Substitutions in a helical minibinder against a bacterial DUF4304 domain-containing protein

The starting design is a 78-residue minibinder whose two helices lie against the target, a bacterial DUF4304 domain-containing protein. All structures and binding changes described here are computed predictions, not measurements.

Target sequence: MERKEFKKIVNDCLLANGFSKKGKYYYKESPEVICCLGLQKSNYSNCYYVNVGIVIKEINKGLELPRDVDGDIRCRFYFKVEGKEVDCLDLDRINESSVIVSSLEANISEIINPSLELEGLKELLKKKPVLLYQTTINAKQYLGIDE

Starting design: RKLTKELRRELLRQMLYYFAYAIQEFEDFKKEVNSGGGDPESLERLEERLEDFLSTLKFLLEMLRQFFKALKEEEEEE

At one end, binder Leu3, Leu7, Leu11 and Ala70 cover a target patch formed by Pro129, Val130 and Tyr133. In the middle, binder Tyr18, Thr56 and Phe59 surround target Arg74. At the other end, binder Gln24, Glu27 and Lys31 form hydrogen bonds around the target loop of Ser42, Asn43 and Tyr44. Each mutant is made from, and compared with, the template: the best design so far, initially the starting design.

1. L7F with D28A leaves predicted affinity essentially unchanged. Binder Phe7 keeps the leucine's contacts with target Pro129 and Val130 and also reaches Tyr133, while Ala28 gives up a marginal contact with target Asn43. The extra packing may be offset by hydrogen bonds lost at binder Tyr21 and Gln24. The template stays.

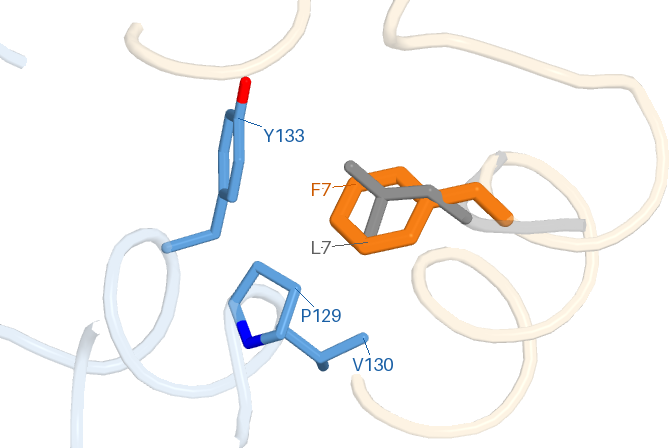
L7F beside target Pro129, Val130 and Tyr133, with the old side chain in gray, the new one in orange and target residues in blue. Dashes in these pictures mark polar contacts in a single prediction; a bond that most other predictions lack is treated as absent in the text.

2. L11Y with T56E decreases predicted affinity sharply, and the mutant is set aside. In the template, Leu11 rests on target Val130 and Tyr133, and Thr56 both packs against and hydrogen-bonds to target Arg74. Glutamate might seem a natural partner for arginine, but its length may not suit this site. The mutant has no reliable pose, so this remains conjecture.

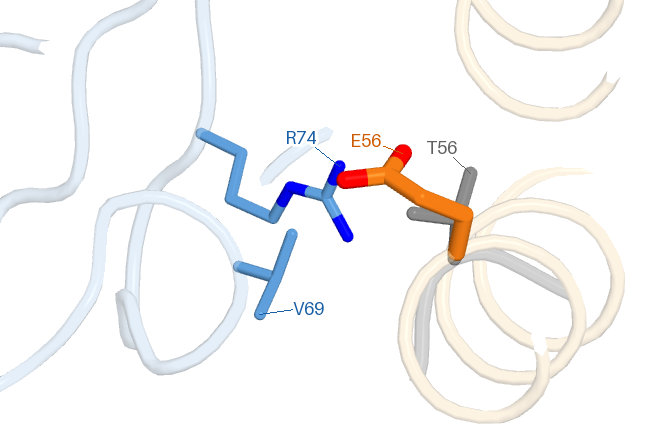
T56E near target Val69 and Arg74, with the mutant laid onto the template's pose.

3. Pairing L11Y with E25G decreases predicted affinity, so neither is kept. The binder again cannot be placed with confidence. Binder Glu25 only grazes target Val69, but glycine can destabilize a helix. Both mutants carrying Tyr11 fare poorly, suggesting that the ring is too bulky against target Val130 and Tyr133.

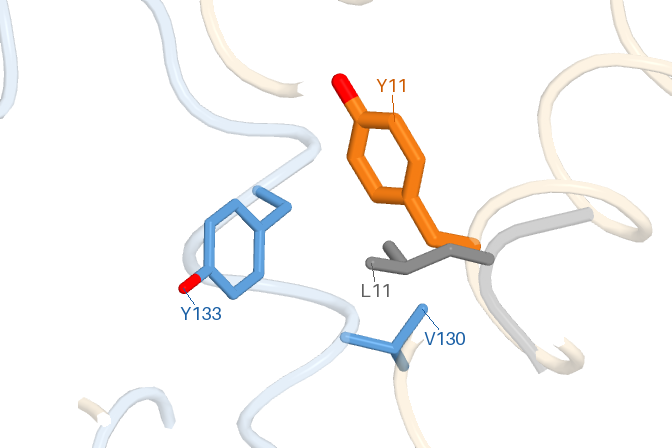
L11Y beside target Val130 and Tyr133.

4. With F59V and A70N, predicted affinity decreases and the template stands. Binder Phe59 lies against target Arg74 and Gln134, a span valine probably cannot cover. Asparagine also puts a polar group where binder Ala70 meets target Tyr133. The pose is uncertain, and either substitution could be responsible.

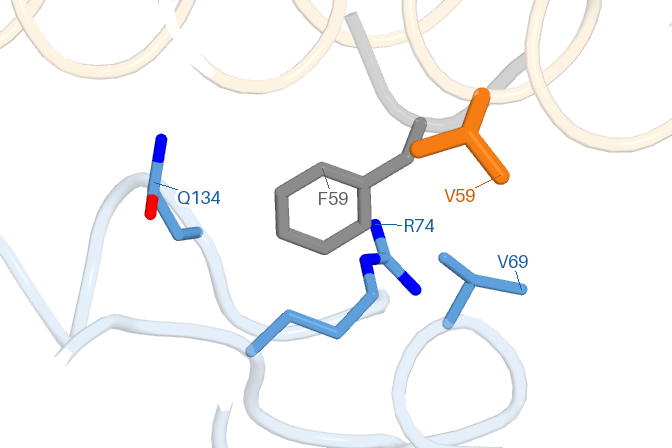
F59V near target Val69, Arg74 and Gln134.

5. The L3Y, Y21T mutant shows a decrease in predicted affinity and is dropped. In the template, Leu3 touches target Tyr133, while Tyr21 packs on target Gln40 and Asn51 and hydrogen-bonds to Asn51 and Asp68. Short, branched threonine is unlikely to reach these partners, although no dependable pose is available to confirm this.

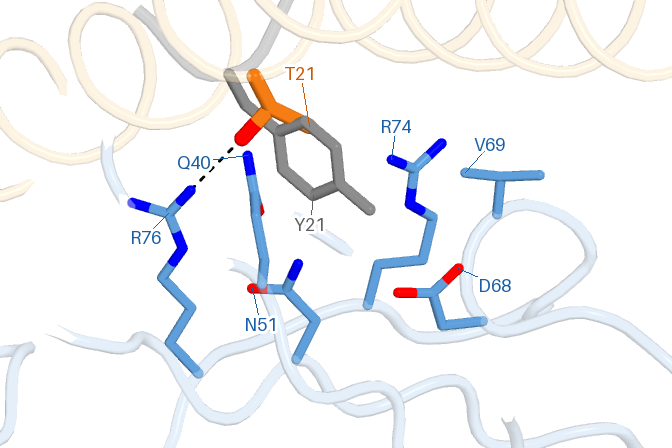
Y21T among target Gln40, Asn51, Asp68, Val69, Arg74 and Arg76.

6. S55V with R65Q increases predicted affinity, and this mutant becomes the template. Binder Val55 meets target Val69 as the serine did, but offers a nonpolar surface that plausibly suits it better. Binder position 65 has no stable contact before or after. Elsewhere, binder Phe59 gains target Thr136 and several hydrogen bonds rearrange, so the gain cannot be assigned to valine alone.

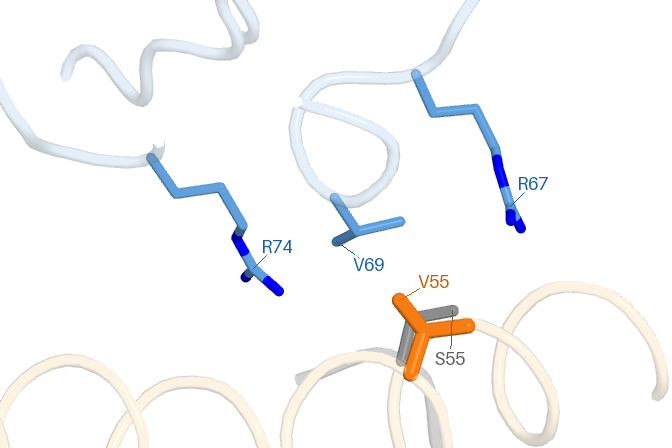
S55V near target Arg67, Val69 and Arg74.

7. Y18F and E73R together increase predicted affinity and are carried forward. Binder Phe18 retains packing on target Arg74 and Gln134 without the tyrosine's hydrogen bonds to them, suggesting that the ring matters more than the hydroxyl. Binder Arg73 forms a salt bridge with target Glu147, an acidic residue that the original glutamate could only repel.

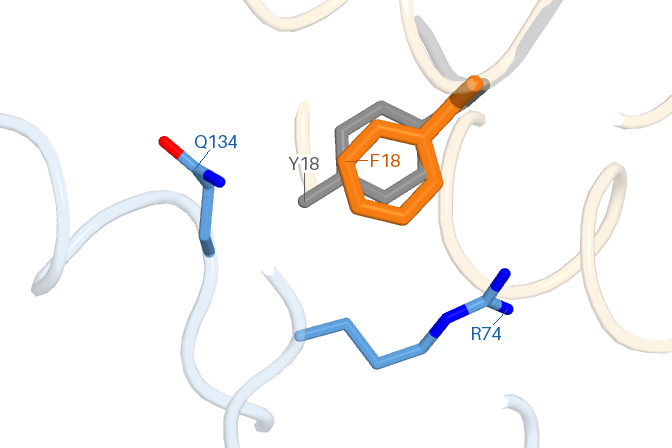
Y18F beside target Arg74 and Gln134.

8. Combining E27V and T56F brings a large decrease in predicted affinity, and the template is retained. No trustworthy pose emerges. Neither new side chain can supply the former hydrogen bonds, from binder Glu27 to target Asn43 and Tyr44 or from binder Thr56 to target Arg74. Both replacements of Thr56 accompany large losses, hinting that this site needs a small polar residue, though neither is tested alone.

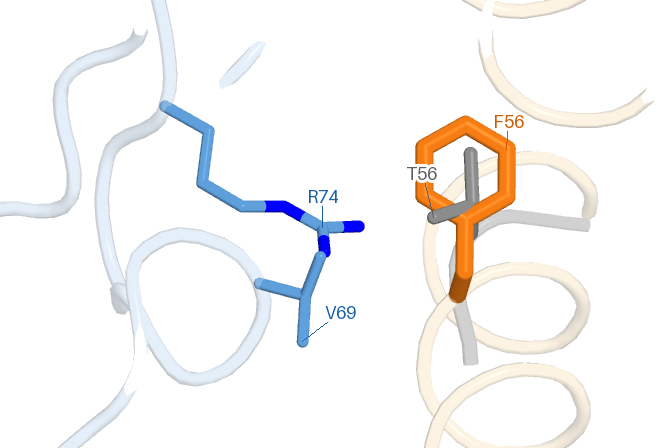
T56F near target Val69 and Arg74.

9. For L3A with E51I, predicted affinity decreases, and both are discarded. Binder Ala3 no longer reaches target Tyr133. Binder Ile51 only brushes target Arg67, where the glutamate packed and formed a salt bridge. Either loss could contribute, as could the loosened contact between binder Gln24 and target Gln40.

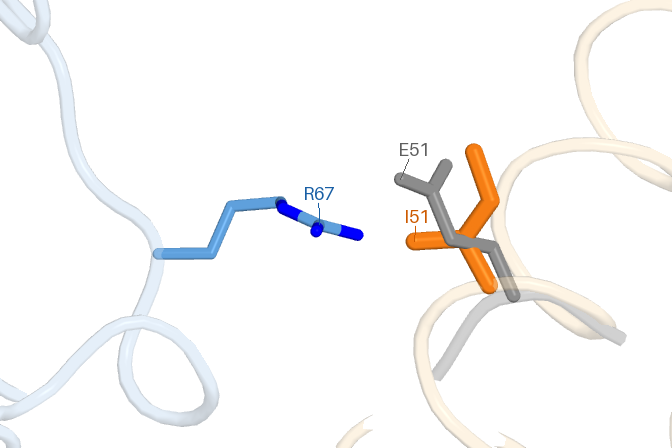
E51I beside target Arg67.

10. L11V with Q24E increases predicted affinity, giving a new template. Binder Val11 keeps target Tyr133 but releases Val130. Binder Glu24 trades the glutamine's hydrogen bonds to target Gln40 and Lys41 for bonds to Ser42 and the Asn43 backbone, and adds packing on Tyr44 and Tyr49. A carboxylate may suit this loop's hydrogen-bond donors. The increase comes despite loss of the binder's Arg73 salt bridge.

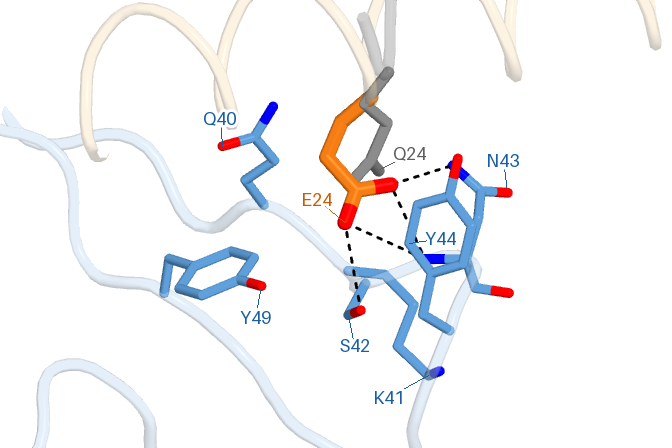
Q24E among target Gln40, Lys41, Ser42, Asn43, Tyr44 and Tyr49.

11. L3F with Q14M makes no appreciable difference to predicted affinity and is not adopted. Binder Phe3 contacts target Tyr133 as leucine does. Binder Met14 loses the glutamine's hydrogen bonds to target Tyr78 and Gln134 but packs on Val130 and Gln134, perhaps an even exchange.

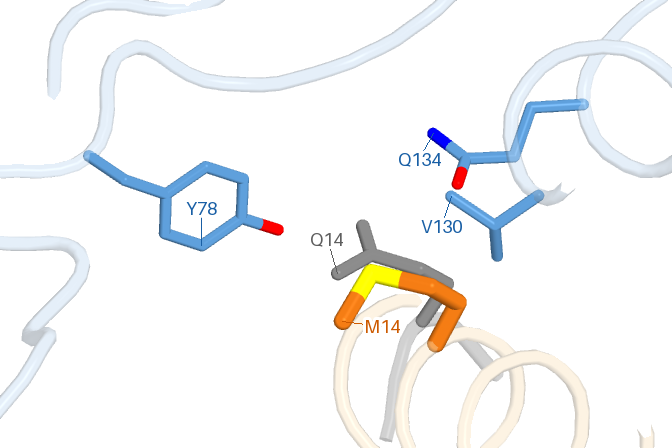
Q14M near target Tyr78, Val130 and Gln134.

12. E25D together with F67M decreases predicted affinity, so the template stays. Binder Asp25 loses a faint contact with target Gln40, and binder Met67 still touches target Tyr133. These modest changes do not clearly explain the result, although aspartate favors helices less than glutamate does.

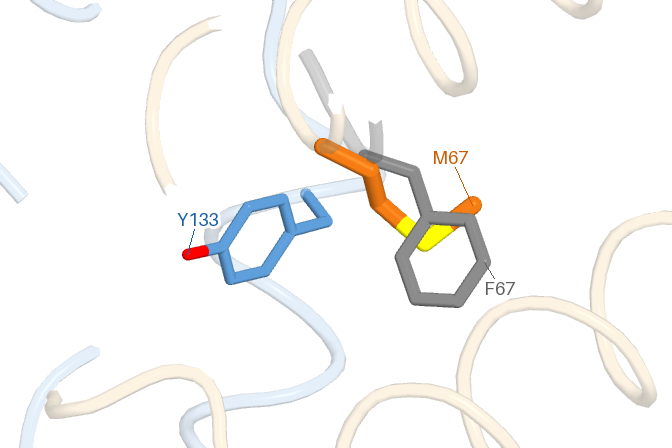
F67M beside target Tyr133.

13. Predicted affinity holds about steady with R1P and Y21Q, and neither is carried forward. Binder Pro1 replaces a hydrogen bond to the target Asp146 backbone with packing on Pro129 and Leu132. Binder Gln21 only skims the surface that tyrosine covered and loses the hydrogen bond to target Asp68. Either the proline compensates, or the ring is less important than its contacts suggest.

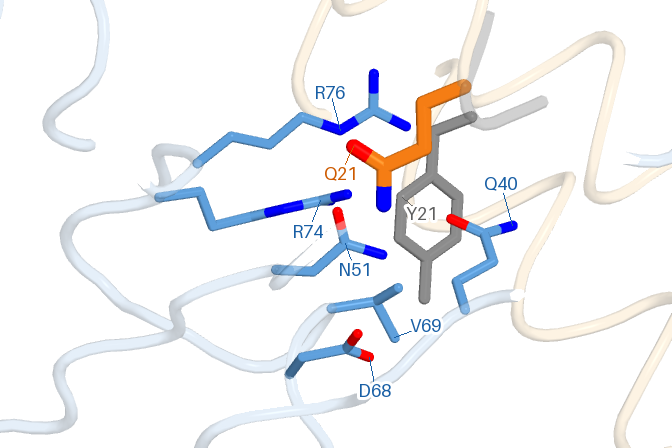
Y21Q among target Gln40, Asn51, Asp68, Val69, Arg74 and Arg76.

14. E24D with F59M decreases predicted affinity steeply, and the mutant is dropped. Binder Asp24 hydrogen-bonds to target Gln40 and Asn43 but loses the glutamate's packing, including that on Tyr44 and Tyr49. With charge unchanged, reach seems to be the issue there. Binder Met59 keeps target Arg74 and Gln134 but loses Thr136, which may add to the cost.

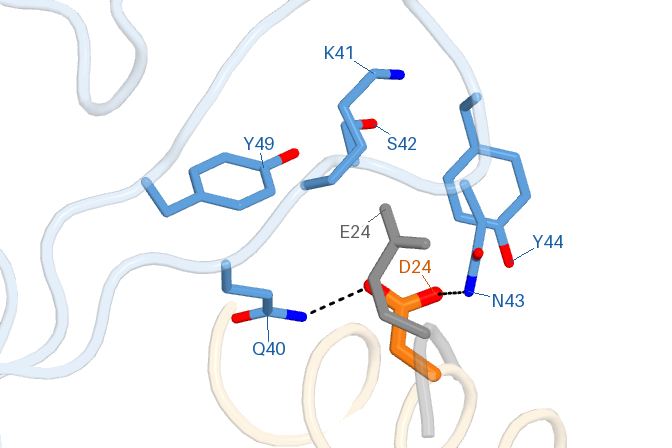
E24D among target Gln40, Lys41, Ser42, Asn43, Tyr44 and Tyr49.

15. The Y17I, D52N mutant increases predicted affinity and takes over as the template. Binder Ile17 gives up a hydrogen bond to the target Cys75 backbone and packs on Arg76 and Tyr78. Binder Asn52 exchanges a salt bridge to target Arg67 for a hydrogen bond, still touching Val69. Less charge beside that valine may help, but the contacts do not show which substitution is responsible.

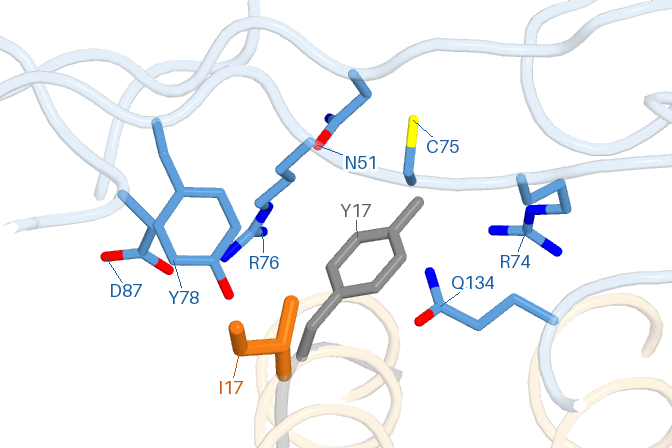
Y17I near target Asn51, Arg74, Cys75, Arg76, Tyr78, Asp87 and Gln134.

16. L7Y with K31Y decreases predicted affinity and is set aside. Binder Tyr7 still packs on target Pro129 and Val130, whereas binder Tyr31 loses the lysine's hydrogen bond to target Asn43. Since phenylalanine appeared tolerable at binder position 7, the added hydroxyl or the lost bond is a likelier cause than the ring itself.

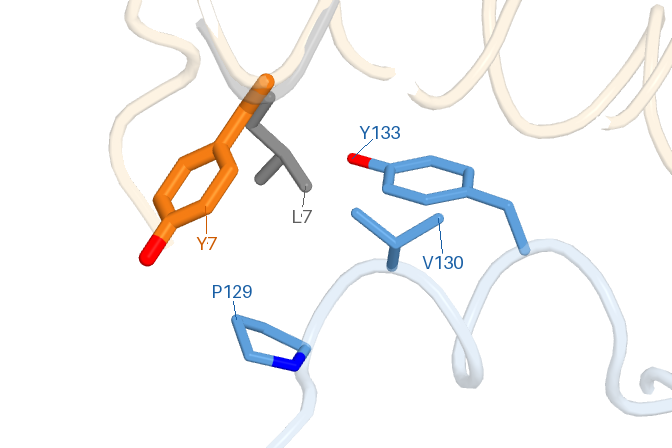
L7Y beside target Pro129, Val130 and Tyr133.

17. R13K and R49I leave predicted affinity much as it was, and the template is kept. Binder position 13 has no lasting target contact with either side chain. Binder Ile49 removes a positive charge near target Lys24, but that repulsion appears to cost little.

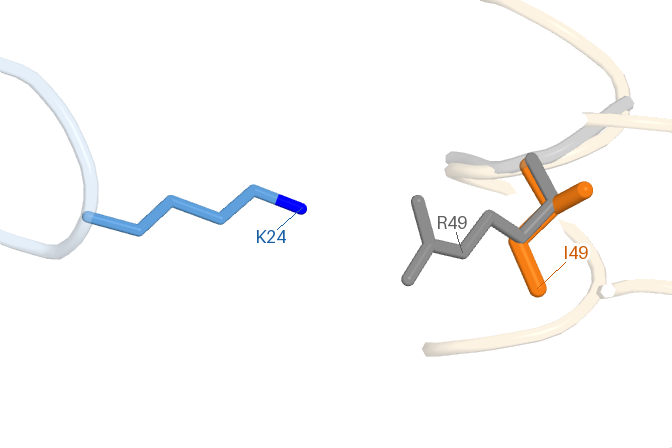
R49I near target Lys24.

18. With Q14N and K31N, predicted affinity barely moves, so the template remains. Binder Asn14 keeps the hydrogen bond to target Gln134, loses that to Tyr78 and touches Val130. Binder Asn31 preserves the bond to target Asn43, suggesting that this position does not need a charge.

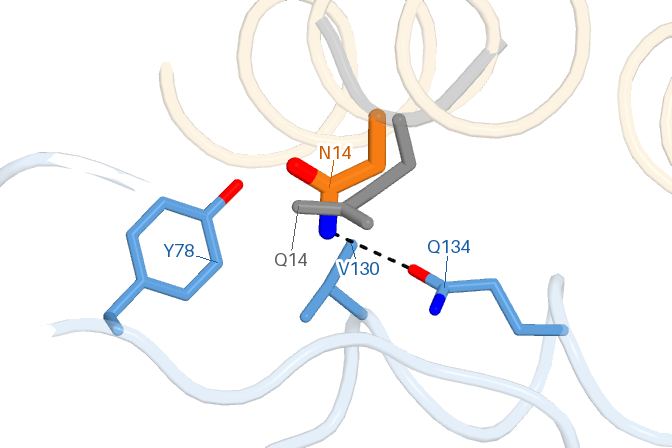
Q14N near target Tyr78, Val130 and Gln134.

19. R13E with F59L decreases predicted affinity and is not retained. Binder Glu13 makes only a glancing contact with target Tyr78. Binder Leu59, like methionine, keeps target Arg74 and Gln134 but misses Thr136. Valine, methionine and leucine here all accompany decreases, pointing to a need for the broad aromatic ring, although each comes with a second substitution.

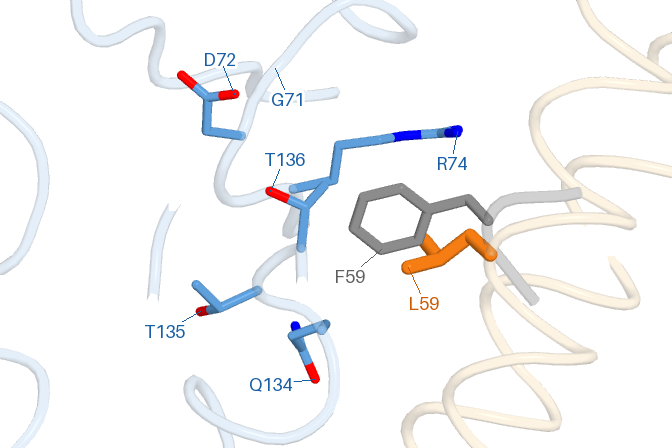
F59L near target Gly71, Asp72, Arg74, Gln134, Thr135 and Thr136.

The best design is mutant 15, which carries L11V, Y17I, Y18F, Q24E, D52N, S55V, R65Q and E73R. Its predicted affinity is far higher than that of the starting design, and its interface is modelled with confidence.

Final design: RKLTKELRREVLRQMLIFFAYAIEEFEDFKKEVNSGGGDPESLERLEERLENFLVTLKFLLEMLQQFFKALKREEEEE

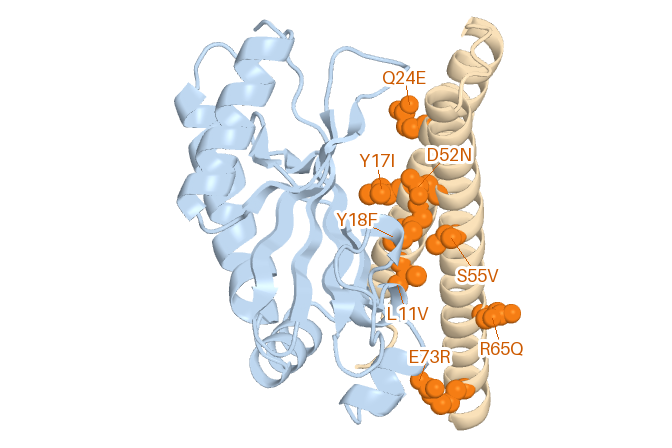
The final complex, with the target in pale blue, the binder in pale orange and side chains that differ from the start as orange spheres.

Because substitutions come in pairs, preferences at single positions are inferences. At the center, the predictions favor binder Phe18 and Phe59 against target Arg74 and Gln134, with small, polar Thr56 bonded to Arg74. At the target's Ser42 to Tyr44 loop, they favor the reach of binder Glu24, supported by hydrogen-bonding side chains at positions 27 and 31. Nonpolar binder residues at 3, 7 and 11 suit the target's Pro129, Val130 and Tyr133 patch, as do Ile17 against target Arg76 and Tyr78 and Val55 against target Val69. Target Arg67 is served by binder Glu51 and Asn52, while binder positions 14 and 49 appear permissive. On the binder, the predictions argue against tyrosine at 11, larger residues at 56, aspartate at 24 and loss of the ring at 59.